Researcher: The target is an EthD domain-containing protein from Branchiibius, possibly just one domain of it: MHRITVVYEQPTSVDEFEEHYANTHVDLVKSLPGLRRFTTSHPRGLGGEKTPYFVAELWFDDEAALNAALTSPQMAAAGKDAATLPADMTMYLAEVVEQ

The starting design is an 83-residue minibinder: MIEKDFLIDDDNLFAVIQAEDGEFIYVRYSAKKKSLKAGNTSKNVVFEPGSVYEFRVGNYIVDAEFFRTEKGEKALRVRIRKQ

Here is the predicted structure of the unmutated complex.
Amino acid sequence: MHRITVVYEQPTSVDEFEEHYANTHVDLVKSLPGLRRFTTSHPRGLGGEKTPYFVAELWFDDEAALNAALTSPQMAAAGKDAATLPADMTMYLAEVVEQ
Amino acid sequence: MIEKDFLIDDDNLFAVIQAEDGEFIYVRYSAKKKSLKAGNTSKNVVFEPGSVYEFRVGNYIVDAEFFRTEKGEKALRVRIRKQ
């Protein structure tokens, strides 16, 4: 499987972030072509390293499916909406290998 | 060199461009945040037709130009070239 990970840093407004994400952003992500699984989490740190505020993980069957989603109009809409959230974000792409 | 134009809808843009070697480069614009980002580098910007911003992203130079289409729509022209 292949995964997109979106890491959000501390929002300037937690209430605005949570309301917009839940009420608007989630549905845009769900419209992505080839999306197999979509999960979110509020991570907690271990041992004082920097901890992101919120993490989204999006799973696809293979690299071709991930690339098709990345270049889709649905991804353009979701990314545009994410840019309105009051938090900085970084995206990572990875092949997920089971151990 | 790769060049692509993107419409800026609702004063926001998220665009993904694949470079010649297959690497993905993304560009984000938000009027609310006054931010134009390429890769992990951000600049404080305001939409102004004709303004151009340069980013170094890995082995690439990314030039992003704000413009208006003939229909008056806000747009961003992205040019990607290898250093």

How does it sit?

Modeller: It has no reliably predicted position on the target. Every structure and outcome here is computed, and none is measured.

Researcher: What would you expect from the binder substitutions N12V and S35K?

Modeller: Expect stronger binding, probably. A defined complex emerges, with V12 against the target's helical K80 and A83, and K35 forming a salt bridge with its loop residue D88. Either the nonpolar patch or the charge pair could help anchor the binder. This becomes the best design so far, on which the next candidate builds.

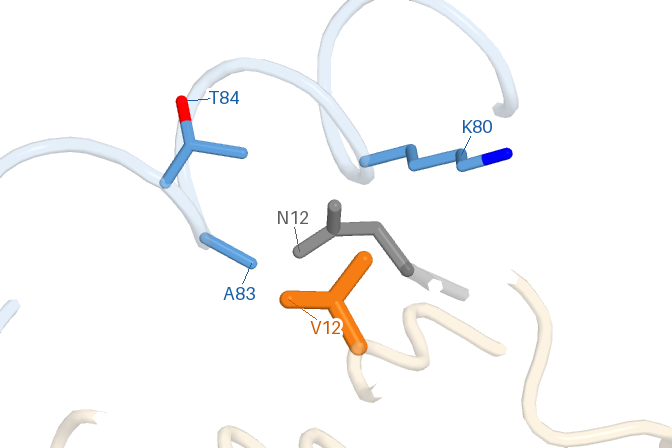
N12V near the target's K80, A83 and T84, with the old side chain gray, the new one orange and target residues blue. These views use one predicted model apiece and draw its polar contacts as dashes; a bond that most other predictions lack is treated as absent in the text.

Researcher: Assume D10Y and N40F are introduced. Is binding predicted to drop?

Modeller: Yes, and the placement becomes uncertain again. These loop residues had supplied a salt bridge from D10 to the target's K80 and contact between N40 and its T90. Aromatic rings may suit these polar partners poorly. Neither substitution is kept.

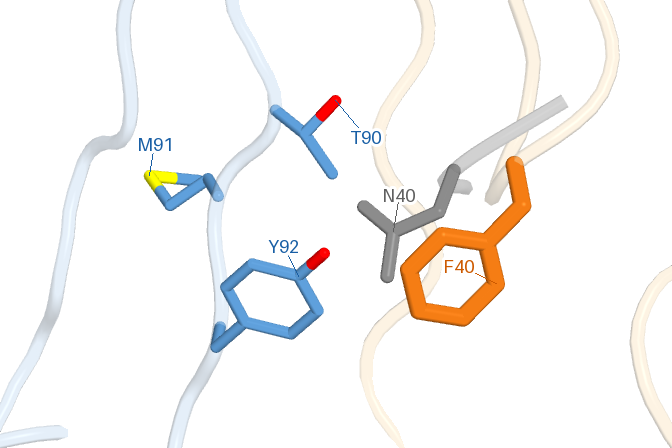
N40F with the target's T90, M91 and Y92.

Researcher: Should I expect V16M and S30W to leave binding intact, or change it?

Modeller: Leave it about intact, by prediction. M16 meets the target's L70 as valine did. S30 only grazed the target's A83, whereas tryptophan covers A83, T84 and L85. Binder R28 gains a hydrogen bond to A83's backbone, but binder K33 loses its bonds to A83 and L85. The changes may cancel, and the candidate is set aside.

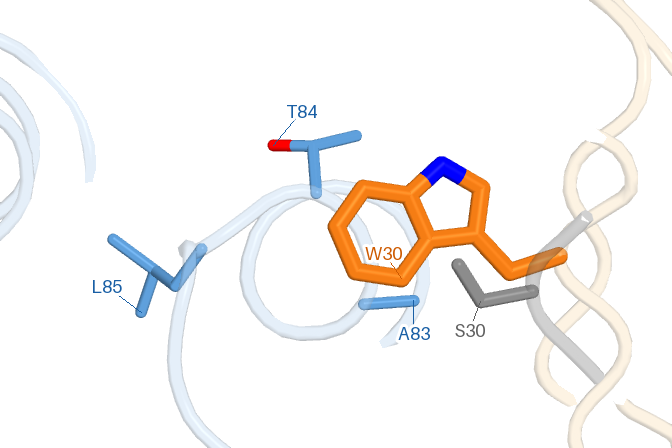
S30W beside the target's A83, T84 and L85.

Researcher: Should I expect R28F and A38V to boost binding?

Modeller: Yes, a boost is predicted. On the binder's third strand, R28 lay against the target's M89, and phenylalanine reaches A83 too. That nonpolar patch plausibly prefers an uncharged partner. Position 38 has no lasting target contact either way, though it could act indirectly. Both carry forward.

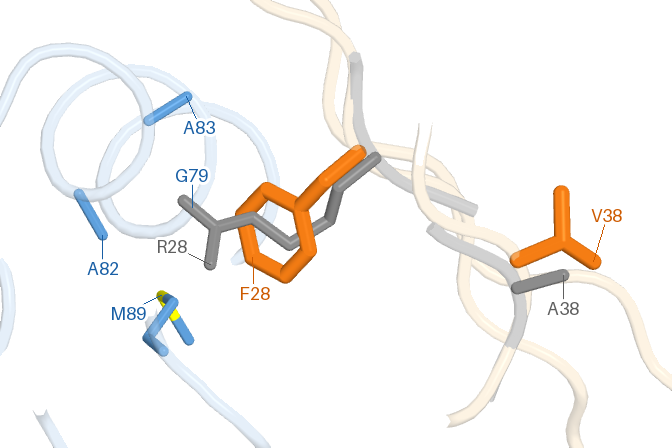
R28F and A38V, with the target's G79, A82, A83 and M89.

Researcher: What would you expect from F24N and K33P?

Modeller: Expect much weaker binding. F24 rested against the target's N67, L70 and L93, while asparagine offers only a hydrogen bond to N67. K33 hydrogen-bonded to the target's backbone at A83, L85 and A87, and proline, with no donor, loses steady contact. Either loss could matter, and both substitutions are discarded.

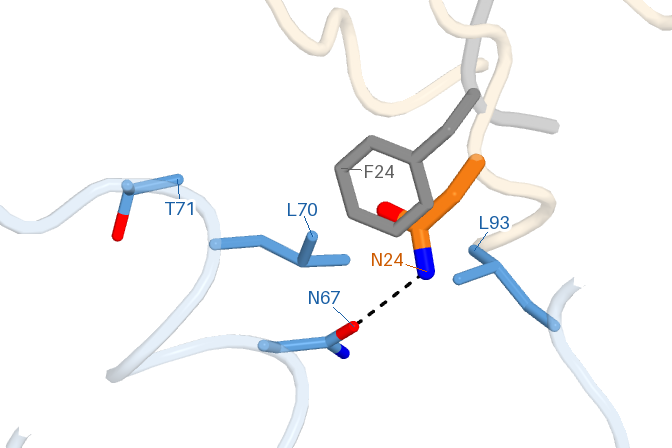
F24N among the target's N67, L70, T71 and L93.

Researcher: Assume F14V and K33V are made. Does predicted binding drop?

Modeller: Yes. F14, on the second strand, spanned the target's G79 and M91, but the shorter valine reaches only G79. V33 trades backbone hydrogen bonds for simple contact with the target's A87. New contacts with its T84, P86 and D88 apparently cannot compensate, so the best design so far stands.

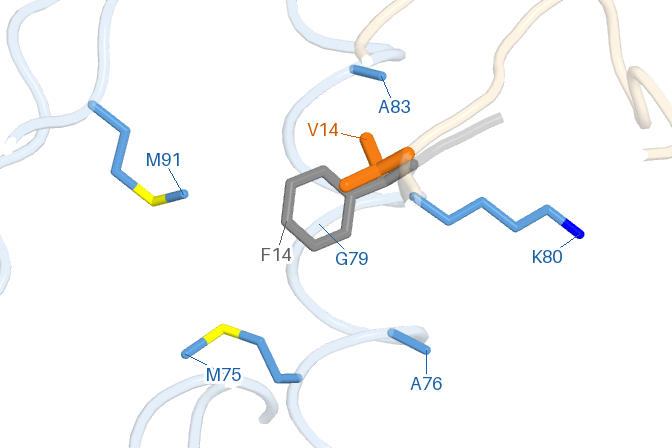
F14V with the target's M75, G79, M91 and their neighbours.

Researcher: Would F28M and N44E leave binding intact, or change it?

Modeller: The prediction is a large change for the better. M28 retains the target's A83 and M89 and adds A82, perhaps because a flexible chain fits better than a rigid ring. Position 44 stays without steady contact, though its new charge might contribute. Binder F24 also gains the target's T71, and N40 bonds to M91's backbone, while binder K37 loses a hydrogen bond to T90. Both substitutions are kept.

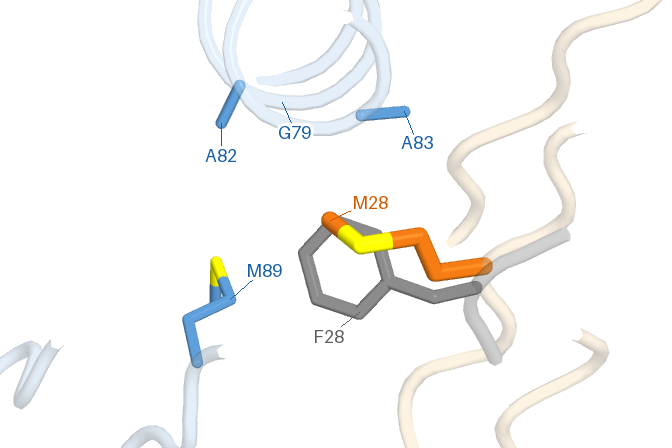
F28M with the target's G79, A82, A83 and M89.

Researcher: Should I expect a boost from K33Q and N40D?

Modeller: No, expect a steep decline. Of lysine's backbone partners on the target, glutamine keeps only L85. D40 merely brushes the target's T90 and Y92 and loses the M91 bond, possibly because aspartate lacks asparagine's donor group. Binder Y26 bonds to M91 instead, but F14 leaves the target's M75 and K37 lets go of M89's backbone. The candidate is dropped.

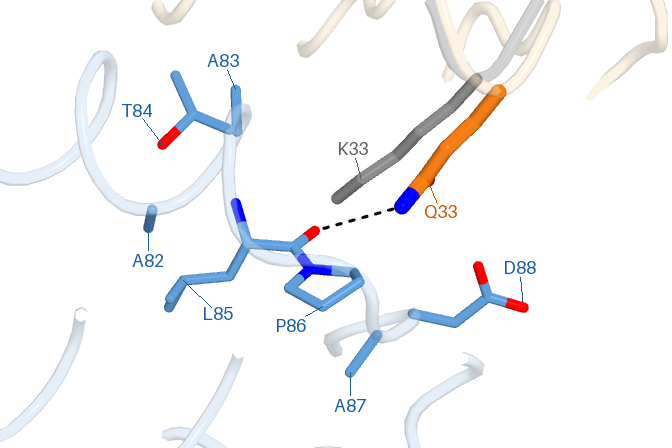
K33Q beside the target's A82 through D88.

Researcher: What would you expect from D9E and K37V?

Modeller: Expect roughly unchanged binding. E9 preserves the salt bridge to the target's K80, though the hydrogen bond from the binder's backbone goes. V37 gives up lysine's bond to the target's M89 backbone. Those hydrogen bonds appear dispensable here, but neither substitution is adopted.

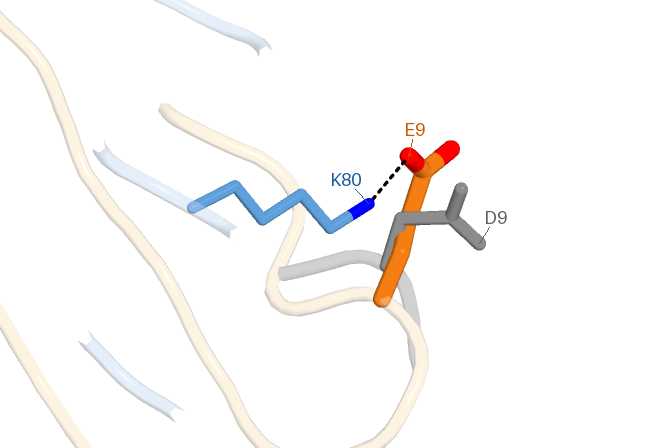
D9E with the target's K80.

Researcher: Assume M28Y and K33N go in. Is a drop predicted?

Modeller: Yes. Tyrosine touches the target's A83 and M89 but misses A82. N33 still bonds to the target's backbone at L85 and A87, but not A83. Binder K32 gains contacts nearby, yet K35 loses the target's D88 and F14 loses M75. A stiffer ring and a shorter donor may both fit less well, and neither stays.

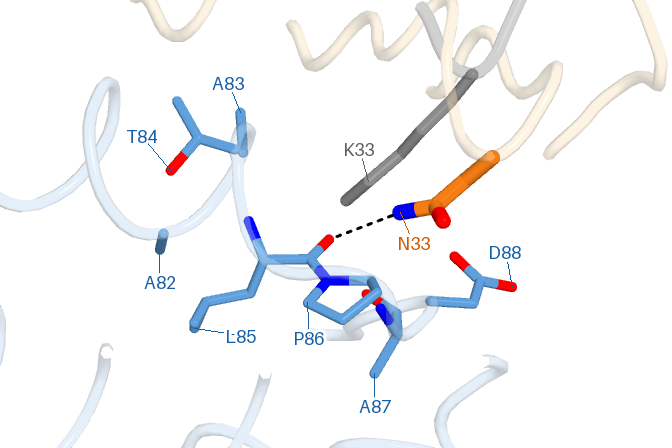
K33N along the target's A82 through D88.

Researcher: Should I expect K37M and N40M to preserve binding, or change it?

Modeller: Change it, much for the worse, according to the prediction. The methionines lie against the target's strand, M37 at M89 and M40 at T90 and Y92, but the old backbone hydrogen bonds vanish. Binder Y26 bonds to the target's M91, while F14 loses M75. Since K37V was tolerated, I suspect position 40 more. Neither is retained.

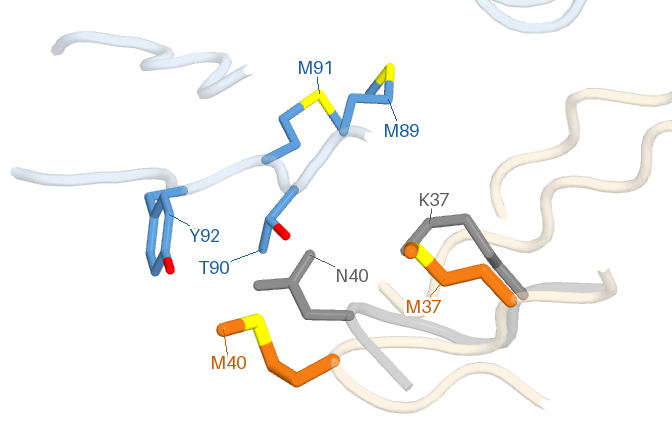
N40M and K37M with the target's M89 through Y92.

Researcher: Would D10Y and M28F boost binding?

Modeller: No, a sharp fall is predicted. Y10 forfeits the salt bridge to the target's K80, and F28 gives up its A82. Binder N40 loses its M91 bond, although Y26 and K37 gain bonds to that target strand. This fits a preference for aspartate at 10 and methionine at 28 without separating the two. The best design so far is unchanged.

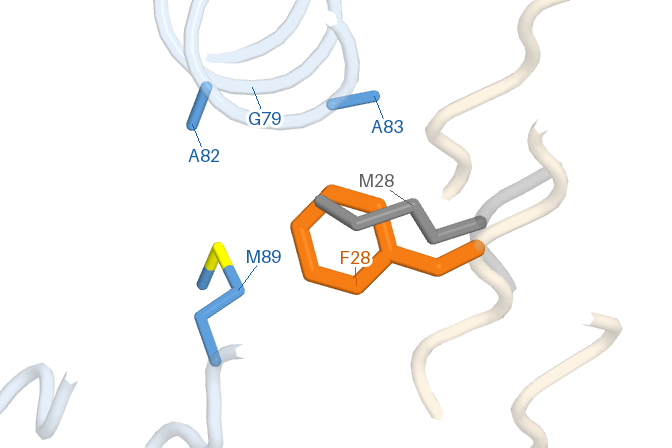
M28F near the target's G79, A82, A83 and M89.

Researcher: What would you expect from V12Y and N40P?

Modeller: Weaker binding is likely. Y12 adds the target's T84 to K80 and A83, but P40 cannot donate a hydrogen bond to M91 and hardly reaches T90. Binder Y26 picks up M91, while F24 loses the target's T71 and K37 its M89 bond. The extra helix coverage seems insufficient, so this candidate is left behind.

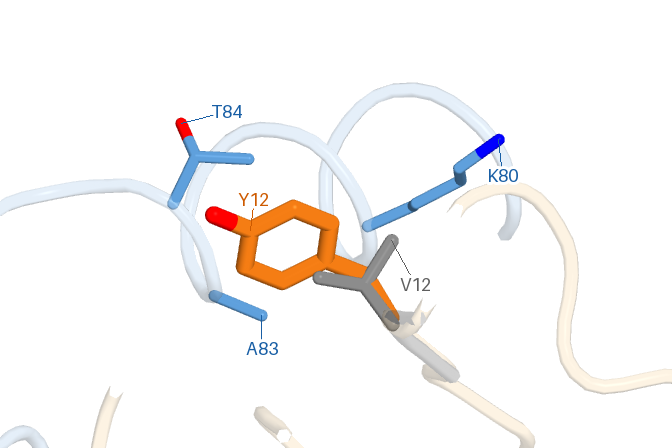
V12Y against the target's K80, A83 and T84.

Researcher: Assume K33R and K35S are introduced. Is binding predicted to drop?

Modeller: No, it's predicted to stay about level. S35 loses the salt bridge to the target's D88, but R33 takes it over and touches A87, giving up lysine's backbone bonds. So those bonds seem replaceable, at least when a long positive side chain remains. The lysines stay.

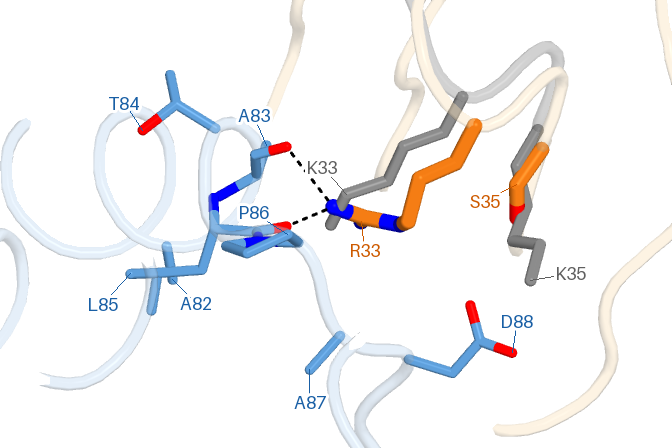
K33R and K35S with the target's A82 through D88.

Researcher: Do S30I and N40Y leave binding intact, or change it?

Modeller: Expect it to change greatly, for the worse. I30 makes fuller contact with the target's A83 than serine did, but Y40 disengages from T90 and M91. Binder F24 gains the target's L93, whereas V12 loses A83, F14 loses M75 and K33 loses A87. The added bulk may shift the whole interface. Neither goes forward.

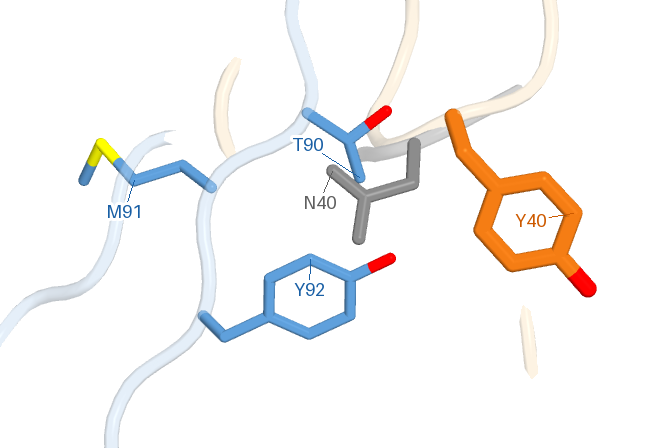
N40Y with the target's T90, M91 and Y92.

Researcher: Should I expect D9Y and K33E to boost binding?

Modeller: No, expect a decline. Y9 loses the salt bridge and hydrogen bond to the target's K80, scarcely touching it. E33 only skims the target's A83 through P86, plausibly because a carboxylate cannot donate to backbone carbonyls. Smaller contact shifts occur at binder positions 12, 14 and 30. The candidate is not kept.

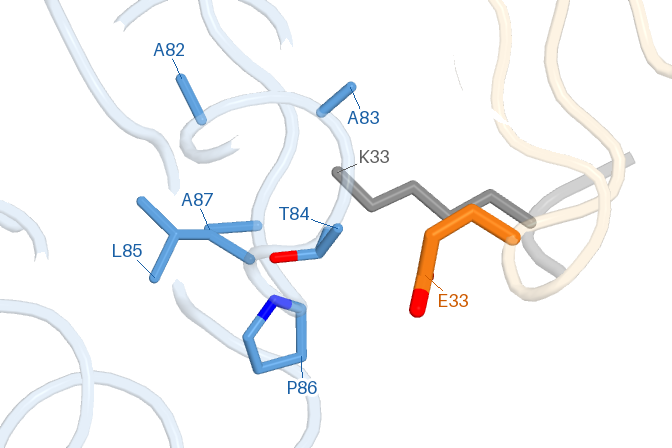
K33E beside the target's A82 through A87.

Researcher: Which design is best overall?

Modeller: The one with N12V, R28M, S35K, A38V and N44E, which has a confidently modelled interface and is predicted to bind far better than the start: MIEKDFLIDDDVLFAVIQAEDGEFIYVMYSAKKKKLKVGNTSKEVVFEPGSVYEFRVGNYIVDAEFFRTEKGEKALRVRIRKQ

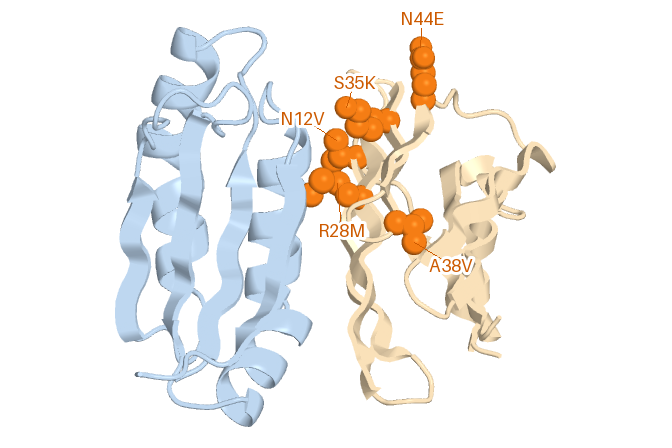
The final complex, with the target pale blue, the binder pale orange and side chains that differ from the start as orange spheres.

Researcher: What does this target want from a binder?

Modeller: Substitutions came in pairs, so individual preferences are inferences. The predictions favor nonpolar strand residues covering the target's helical surface and neighbouring methionines: binder V12 at K80 and A83, F14 at M75, G79 and M91, V16 at L70, F24 at N67, L70 and T71, Y26 at M91, and flexible M28 at A82, A83 and M89.

Around these, they favor acidic binder residues at 9 and 10 for the target's K80, lysine or arginine at 33 for its 85–88 loop, and a positive charge within reach of its D88. Asparagine is preferred at binder position 40, beside the target's T90 and M91, since every candidate replacing it fared worse. K37 looks more negotiable.

The predictions argue against shrinking the binder's F14 or F24, putting tyrosine at 9 or 10, or removing the positive charge at 33. Larger side chains at 12 and 30 add contact, but the candidates carrying them show no predicted gain.